The target was subunit IIB of a PTS sugar transporter from Erysipelotrichia, a protein family that passes phosphate to incoming sugars. The binder was a nanobody.

Target sequence: MISVIRIDDRLLHGQVALLWTQTYSIHTVVIVNDKVVNDEFLKMTLGLAKPIGVELKIISVADGIAYMREQIETTRRVMVIINNLLDAKRIFDELDLPSLNFGNLRERADSARYAPAISLTSEDIEICKYLLDKGVELEIRRTPDESKTLIKKLLNK

Starting nanobody: QVQLQESGGGLVQAGGSLRLSCAVSGSNLDFDLMGWYRQAPGKQREFVASILDDGVALYRDSVKGRFTISRDNAKNTVYLQMNSLKPEDTAVYYCNALYFTVTGDKLADQYWGQGTQVTVSS

Structure prediction before any mutation:
Amino acid sequence: MISVIRIDDRLLHGQVALLWTQTYSIHTVVIVNDKVVNDEFLKMTLGLAKPIGVELKIISVADGIAYMREQIETTRRVMVIINNLLDAKRIFDELDLPSLNFGNLRERADSARYAPAISLTSEDIEICKYLLDKGVELEIRRTPDESKTLIKKLLNK
Amino acid sequence: QVQLQESGGGLVQAGGSLRLSCAVSGSNLDFDLMGWYRQAPGKQREFVASILDDGVALYRDSVKGRFTISRDNAKNTVYLQMNSLKPEDTAVYYCNALYFTVTGDKLADQYWGQGTQVTVSS
Repeated sequence: MISVIRIDDRLLHGQVALLWTQTYSIHTVVIVNDKVVNDEFLKMTLGLAKPIGVELKIISVADGIAYMREQIETTRRVMVIINNLLDAKRIFDELDLPSLNFGNLRERADSARYAPAISLTSEDIEICKYLLDKGVELEIRRTPDESKTLIKKLLNK
Repeated sequence: QVQLQESGGGLVQAGGSLRLSCAVSGSNLDFDLMGWYRQAPGKQREFVASILDDGVALYRDSVKGRFTISRDNAKNTVYLQMNSLKPEDTAVYYCNALYFTVTGDKLADQYWGQGTQVTVSS
């Protein structure tokens, strides 16, 4: 089952990874990214942040969609991590998933801050509107125990 | 304009100690990962130690228990305390700093120092 899909521009790091994997009893973390799969140095670097007792997969977006489709009906608890909204759109175009967590998305050129850890570009906002129109929940939590802040409410203001 | 400056290398007898430092200038970025790599003549560059911004440290197996990595985020500086040095530790040691990004064509901004020589005599 796909327990959570999270946007985090640090991908997998430290205490945040530990909290999420423990709270959701995650068996497998899947980092889905077309650039990381071809970077052996960066794959090793991300492996350093893996929580003990959790399997880590680092795969392309296309292979990630195929893997997620297989895991939807299994009992394996899967956490998916992506680092951008364009890849989120690719995933949600192919899979009927109910929710996307916004964990961290730092300031970039032409971005505006919508929450303490979330900055969005104009392109990001268009993708958010697209996903909201599909009925996807877009929620902000850094840690799993905090209250959700809904992107829908931030964009309607 | 980001520059990494290593210091603390040198010649030491086997069993001795050295402390490497690496200071970052030209940036106020909170680097996600800082670390040390080494390269002996005729060999590939290999991982030695790294430390995340939250203090989680990881080591190559051959240096565990002998080397300690630490960082001072306020100074953008990483340290490598090397104890019980062996001739096999002889190499050029390179500092590395990494900042993950979602902008442009890059997955991450990665910076390397020019290296500092560590020579361990038998």

The site on the target combined a helical surface, including Lys35, Val36, Phe41, Leu42, Thr45 and Leu48, with loops bearing Asp9, Arg10, His13, Asn83, Arg106 and Arg108. Residues were numbered sequentially along each chain, without an antibody numbering scheme. Every structure and binding effect described here was computed, and none was measured. In each round, swaps were made in the best nanobody so far, the incumbent, and the variant was compared with it.

## Round 1: T101F + Q110T

Both swaps lay in the nanobody's third binding loop, CDR3. The starting design had no reliable pose, so Thr101 and Gln110 had no assignable contacts. The variant scored above it and became the incumbent. Phe101 grazed target Asp9 and Asn83, while Thr110 packed against target Phe41. Either might have helped settle the loop.

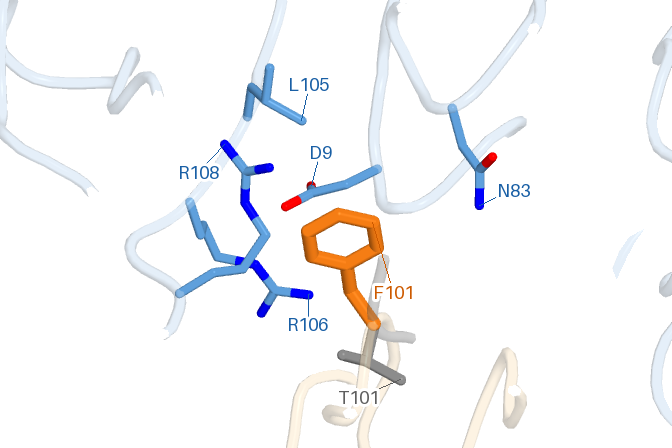
T101F near target Asp9, Asn83 and Arg106, with the old side chain gray, the new one orange and target residues blue. Only one of the repeated predictions is pictured each time, with dashes for its possible hydrogen bonds; the discussion ignores those that don't recur across predictions.

## Round 2: V102A

Val102 in CDR3 had no consistent contact with the target. With alanine there, computed binding was essentially unchanged, and the incumbent stayed. Ala102 rested against target Asp9 and Arg108, and the nanobody's Thr103 also reached Arg108, but these added contacts brought no evident benefit.

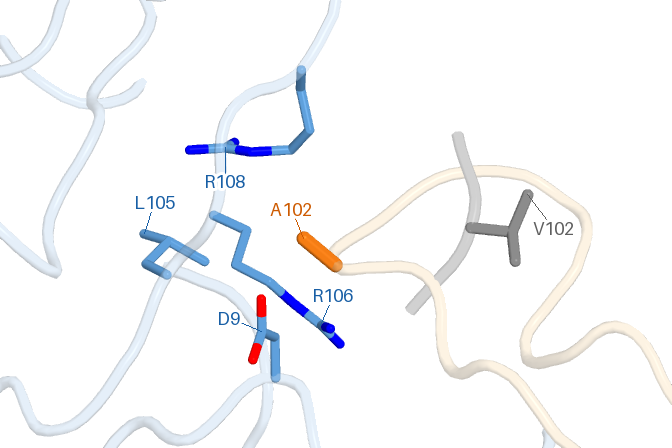
V102A near target Asp9 and Arg108, with the old binder overlaid on the new pose.

## Round 3: L98P + L107Q

In CDR3, Leu98 lay against target Phe41, and Leu107 against target Val36 and Leu42. Predicted binding was far weaker, and the pair was discarded. The variant could not be placed reliably. Proline restricts the backbone and glutamine brings a polar amide to a greasy surface, so either could have been responsible.

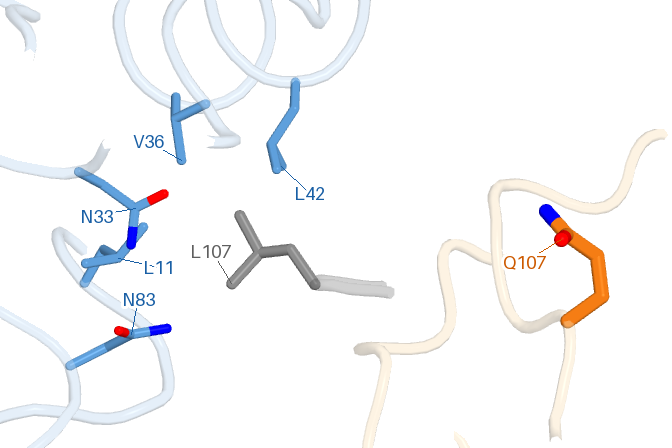
L107Q near target Val36 and Leu42, overlaid on the earlier design's pose.

## Round 4: V56A + T110V

Val56 in CDR2 contacted target Gly14 and Gln15, while Thr110 in CDR3 lay on target Phe41. The variant scored below the incumbent and was dropped. Its pose was uncertain. Alanine may have been too short to maintain the CDR2 contact, or the threonine hydroxyl may have mattered.

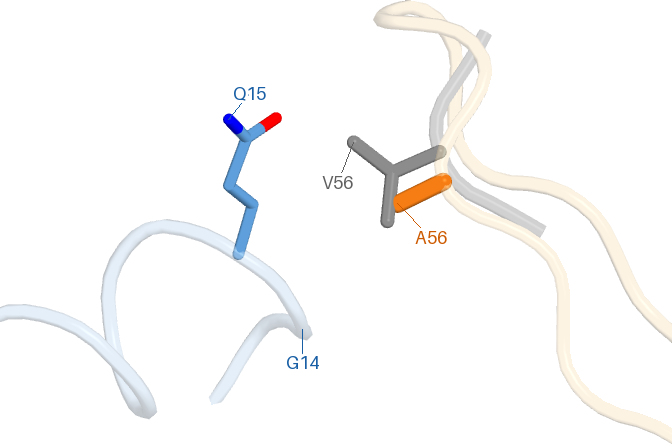
V56A beside target Gly14 and Gln15.

## Round 5: V102A + L107V

Val102 still lacked a steady partner, and Leu107 touched target Val36 and Leu42. The calculation favored this CDR3 pair, and both swaps were kept. Ala102 met target Asp9, Leu105 and Arg108, while Val107 added target Lys35 to leucine's contacts. The nanobody's Tyr99 gained packing with target Arg106, and its Val56 lost packing with target Gly14. Since V102A alone had been neutral, the gain probably came from the shorter side chain at 107, alone or together with the alanine.

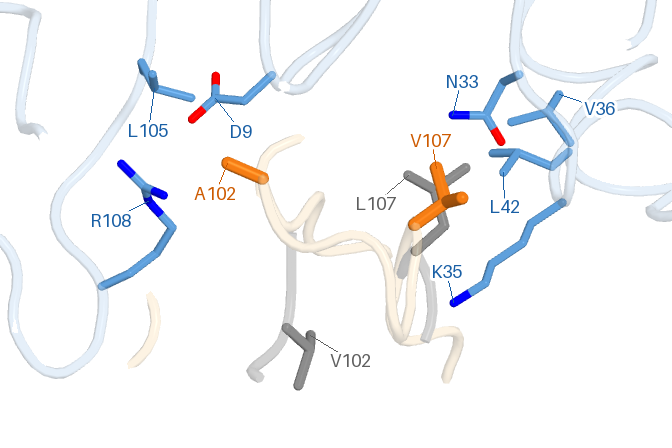
L107V and V102A with target Lys35, Val36, Leu42, Asp9 and Arg108.

## Round 6: D32Q + Y99D

Asp32 in CDR1 formed salt bridges with target Arg10 and Arg106, and Tyr99 in CDR3 leaned on Arg106. Computed binding fell sharply, leaving the incumbent in place. No dependable pose emerged. Removing the charge between the arginines was a likely cause, and a new aspartate at 99 did not rescue the design, although it may have done harm of its own.

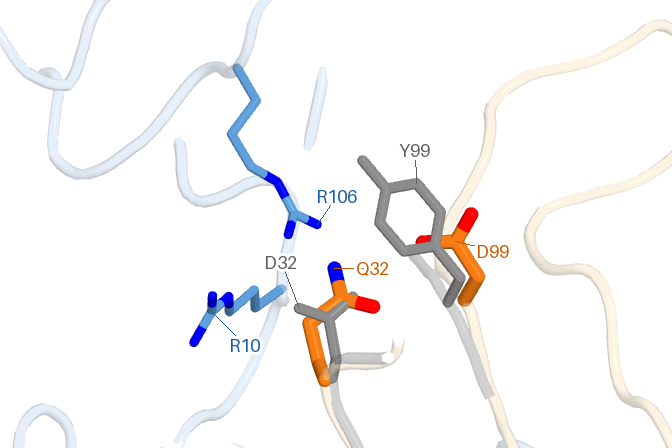
D32Q and Y99D near target Arg10 and Arg106, overlaid on the earlier design's pose.

## Round 7: A102Q + K106Y

In CDR3, Ala102 sat against target Asp9, Leu105 and Arg108, and Lys106 brushed target Lys35. The variant was far inferior by the score and was set aside. It had no well-defined placement. Glutamine may have crowded the space that alanine occupied, but the tyrosine could not be excluded as the cause.

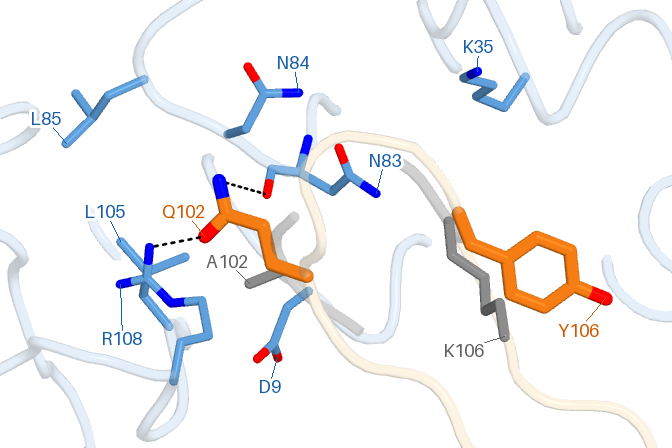
A102Q and K106Y with target Asp9, Lys35, Leu105 and Arg108.

## Round 8: K106N + V107L

In CDR3, Lys106 only skimmed target Lys35, whereas Val107 packed against target Lys35, Val36 and Leu42. The calculation strongly disfavored the pair, and neither swap was kept. Asn106 retained the light contact, but Leu107 no longer packed on Lys35, and the nanobody's Gly104 lost its backbone hydrogen bond to that lysine. This agreed with a preference for valine at 107, though asparagine may have contributed.

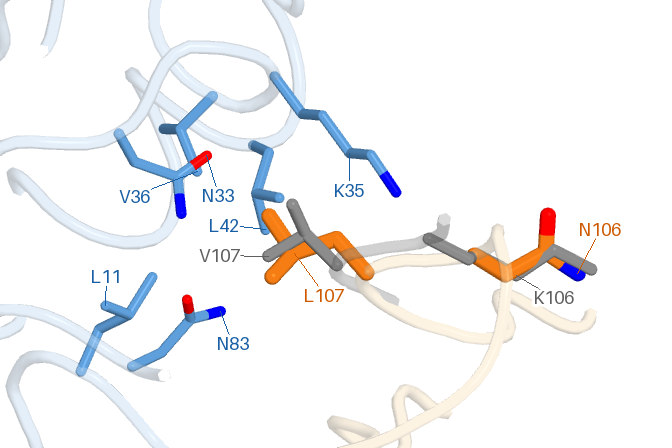
V107L and K106N near target Lys35, Val36 and Leu42.

## Round 9: F100Y + G104L

In CDR3, Phe100 lay against target Arg10 and Leu42 and made a backbone hydrogen bond to target Arg106. Gly104 made one to target Lys35. The variant scored about level with the incumbent, which was retained. Tyr100 kept the arginine contacts but lost Leu42. Leu104 reached target Leu86, while the backbone bonds from nanobody positions 104 and 105 to Lys35 disappeared. New packing may have offset the losses, or those bonds may have mattered little.

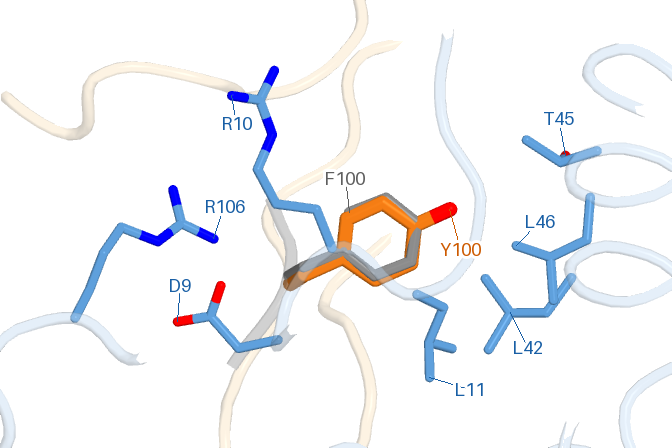
F100Y near target Arg10, Leu42 and Arg106.

## Round 10: D54G + A102V

Asp54 in CDR2 lightly touched target His13, and Ala102 in CDR3 adjoined target Asp9, Leu105 and Arg108. Predicted binding became much weaker, so the variant was rejected. Its position on the target was unresolved. Valine at 102 had been tolerated earlier, so either it fitted poorly once Val107 was present or glycine loosened CDR2.

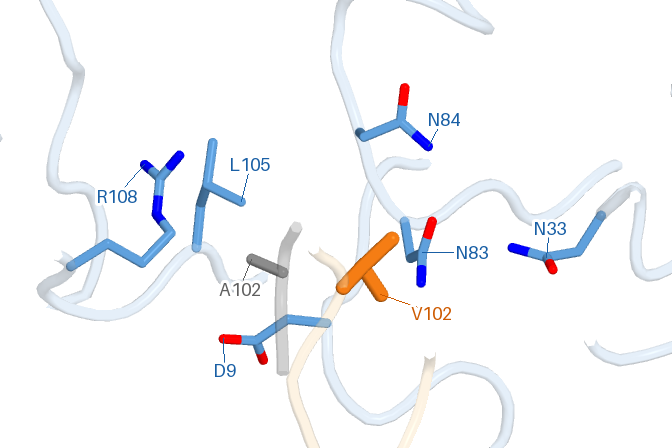
A102V near target Asp9, Leu105 and Arg108, overlaid on the earlier design's pose.

## Round 11: F100L + A102S

In CDR3, Phe100 contacted target Arg10, Leu42 and Arg106, and Ala102 contacted target Asp9, Leu105 and Arg108. Computed binding hardly moved, and the incumbent stood. Leu100 packed on target Arg10, Leu11 and Leu42 without the backbone bond to Arg106, and Ser102 shifted to target Asn83. The nanobody's Asp30 gained a salt bridge to Arg10, its Asp53 packed on Arg10 and its Leu33 on target Thr45, while its Asp105 lost the backbone bond to target Lys35. The interface appeared to trade contacts of similar worth.

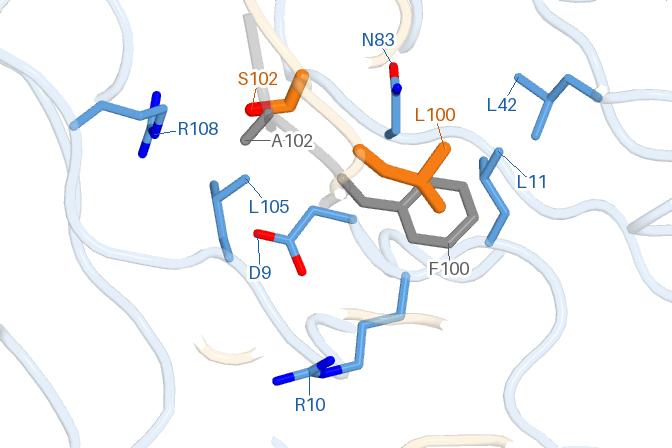
F100L and A102S with target Arg10, Leu11, Leu42 and Asn83.

## Round 12: L98I + Y99R

In CDR3, Leu98 made only glancing contact with target Phe41, Leu42 and Thr45, and Tyr99 rested on target Arg106. The variant was superior by the score and became the incumbent. Ile98 packed against Phe41, and the nanobody's Phe101 gained a backbone hydrogen bond to target Asn83, while its Gly104 lost the one to target Lys35. Arg99 put a positive charge near Arg106, which would ordinarily be unfavorable. Better packing may have outweighed that repulsion, but neither swap was tested alone.

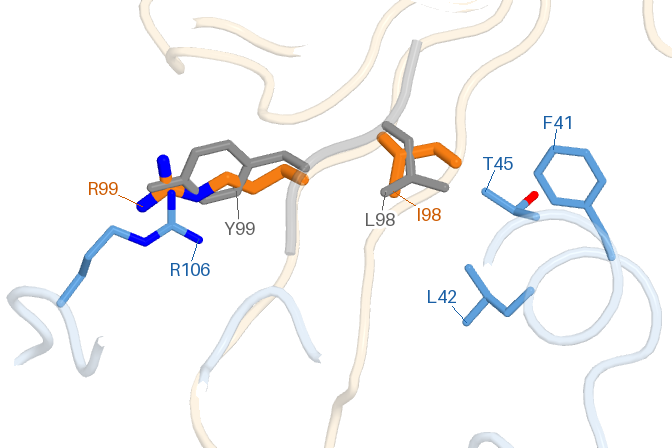
L98I and Y99R with target Phe41, Leu42, Thr45 and Arg106.

## Round 13: F101N + T110G

In CDR3, the backbone of Phe101 bonded to target Asn83, and Thr110 packed against target Phe41. The variant scored far below the incumbent and was abandoned. It lacked a credible pose. Glycine removed a side chain from Phe41 and added flexibility, while the loss of the ring at 101 may also have unsettled the loop.

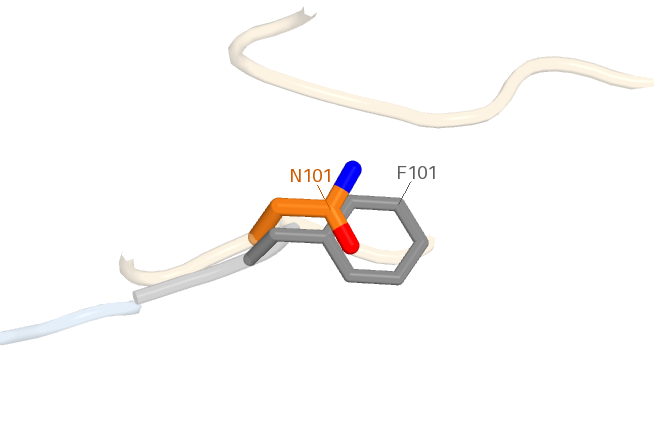
F101N, with no target residue close enough to be drawn.

## Round 14: V56F

By this point, Val56 in CDR2 had only a faint contact with target Gln15. With phenylalanine, predicted binding was stronger, and the swap was carried forward. Phe56 packed against both Gly14 and Gln15 of the target. As the only change, it earned the credit, probably because its ring covered the backbone left exposed at the glycine.

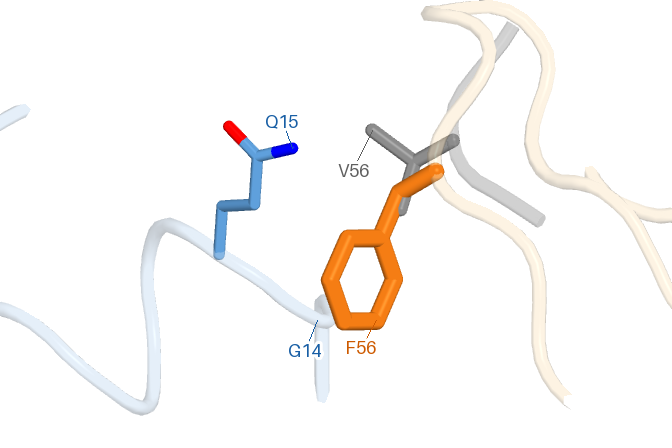
V56F beside target Gly14 and Gln15.

## Round 15: D105G + T110P

In CDR3, Asp105 grazed target Lys35, and Thr110 lay on target Phe41. Computed binding went down steeply, and the incumbent remained. The variant could not be positioned with confidence. Glycine and proline alter backbone freedom in opposite ways, and either could have distorted the loop. Every replacement of Thr110 had fared worse, though always with a second swap.

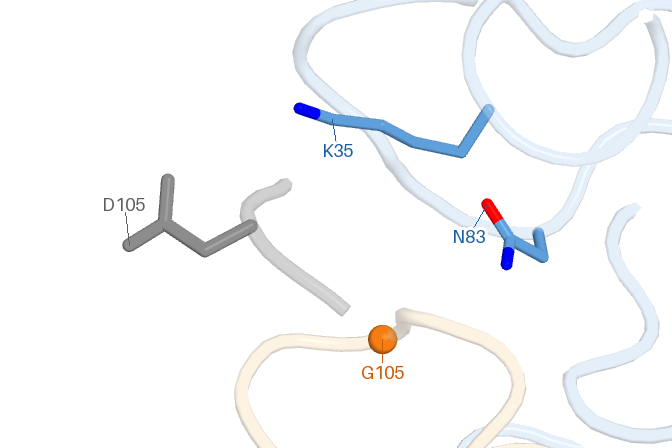
D105G near target Lys35 and Asn83, overlaid on the earlier design's pose.

## Round 16: N96S

Asn96, at the base of CDR3, packed against target Phe41. Serine was disfavored by the calculation and was not kept. Ser96 had no consistent target contact, suggesting that it was too short to reach the ring. Even a polar side chain could evidently supply useful packing here.

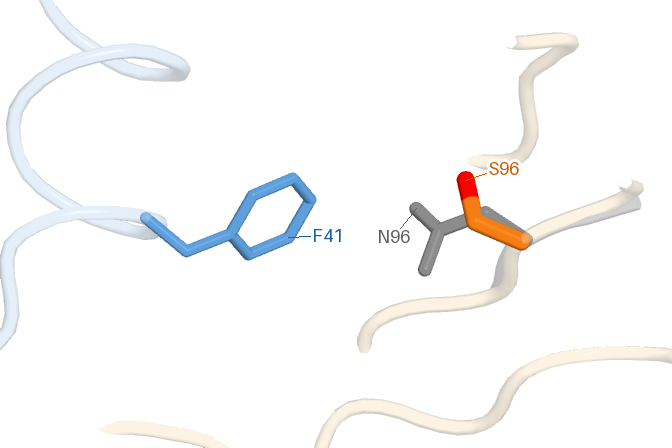
N96S beside target Phe41.

## Round 17: F101K + A102H

In CDR3, Phe101 made its backbone bond to target Asn83, while Ala102 lightly touched target Asp9, Asn83, Leu105 and Arg108. The pair scored far below the incumbent and was discarded. Lys101 merely brushed Asn83. His102 packed on Asp9, Leu105 and Arg108 and hydrogen-bonded to Arg108. The nanobody also gained hydrogen bonds from Asp53 to target His13 and from Gly104 to target Lys35, and its Phe100 reached target Leu46. These gains did not explain the result. The lost Asn83 bond, or another positive charge near the target's arginines, may have counted for more.

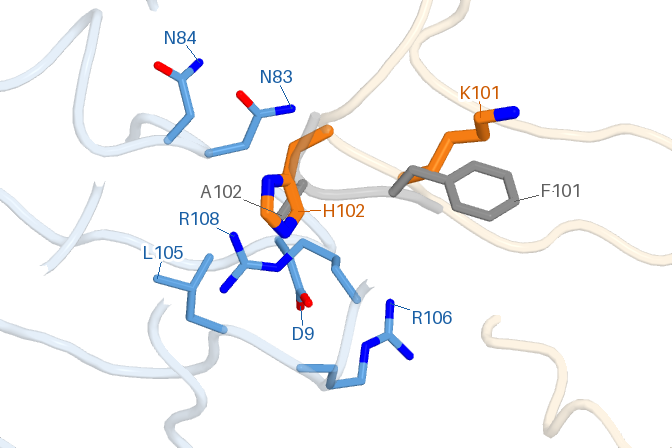
A102H and F101K with target Asp9, Asn83, Arg106 and Arg108.

## Round 18: L52M + T103S

Leu52 in CDR2 packed against target His13, and Thr103 in CDR3 skimmed target Arg108. Computed binding went up, and both swaps were kept. Met52 reached target Arg10 as well as His13, Ser103 grazed target Asn83, and the nanobody's Ala102 packed on target Asp9. Methionine's longer, flexible chain offered a plausible explanation, although serine may have helped by letting the loop settle.

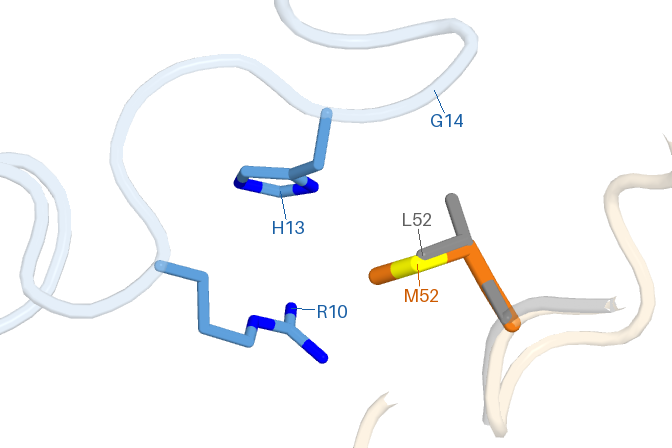
L52M near target Arg10, His13 and Gly14.

## The resulting design

The best design overall carried L52M + V56F + L98I + Y99R + T101F + V102A + T103S + L107V + Q110T. It scored far above the starting nanobody and had a confidently predicted interface.

Final nanobody: QVQLQESGGGLVQAGGSLRLSCAVSGSNLDFDLMGWYRQAPGKQREFVASIMDDGFALYRDSVKGRFTISRDNAKNTVYLQMNSLKPEDTAVYYCNAIRFFASGDKVADTYWGQGTQVTVSS

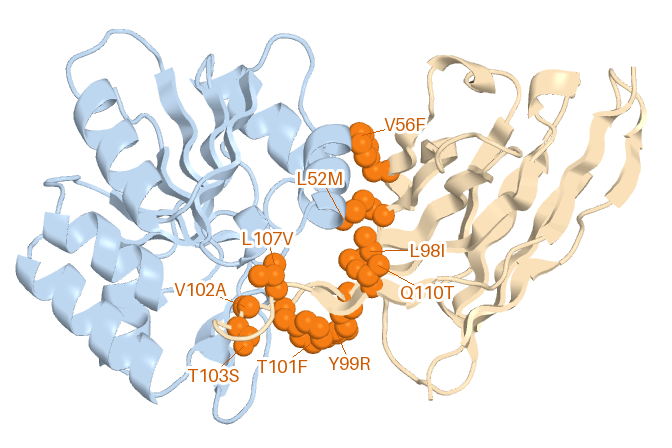
The whole final complex, with the target pale blue, the binder pale orange and side chains that differ from the start as orange spheres.

The predictions favored close packing over the target's helical surface. Target Phe41 was surrounded by the nanobody's Asn96, Ile98 and Thr110 and its framework residues Tyr37 and Trp112. Target Leu42 was covered by the nanobody's Phe100, Val107 and Ala108, and target Leu48 by its Phe47 and Leu58. Compact valine appeared preferable at nanobody position 107, while position 100 tolerated tyrosine or leucine in the pairs tested.

At the target's loops, the modelled interface paired negative charges with arginines: nanobody Asp32 with Arg10 and Arg106, and nanobody Asp53 with Arg10. The backbones of nanobody Phe100 and Phe101 bonded to target Arg106 and Asn83, respectively. The calculation favored an aromatic ring at nanobody position 56, over target Gly14 and Gln15, and the best design had methionine at 52 and a small residue at 102.

In the nanobody, the predictions argued directly against shortening Asn96 to serine. From paired swaps, they also cautioned against neutralizing Asp32, replacing Phe101 or Thr110, putting a polar residue at 107 or a bulky one at 102, and introducing proline or glycine into the binding loops.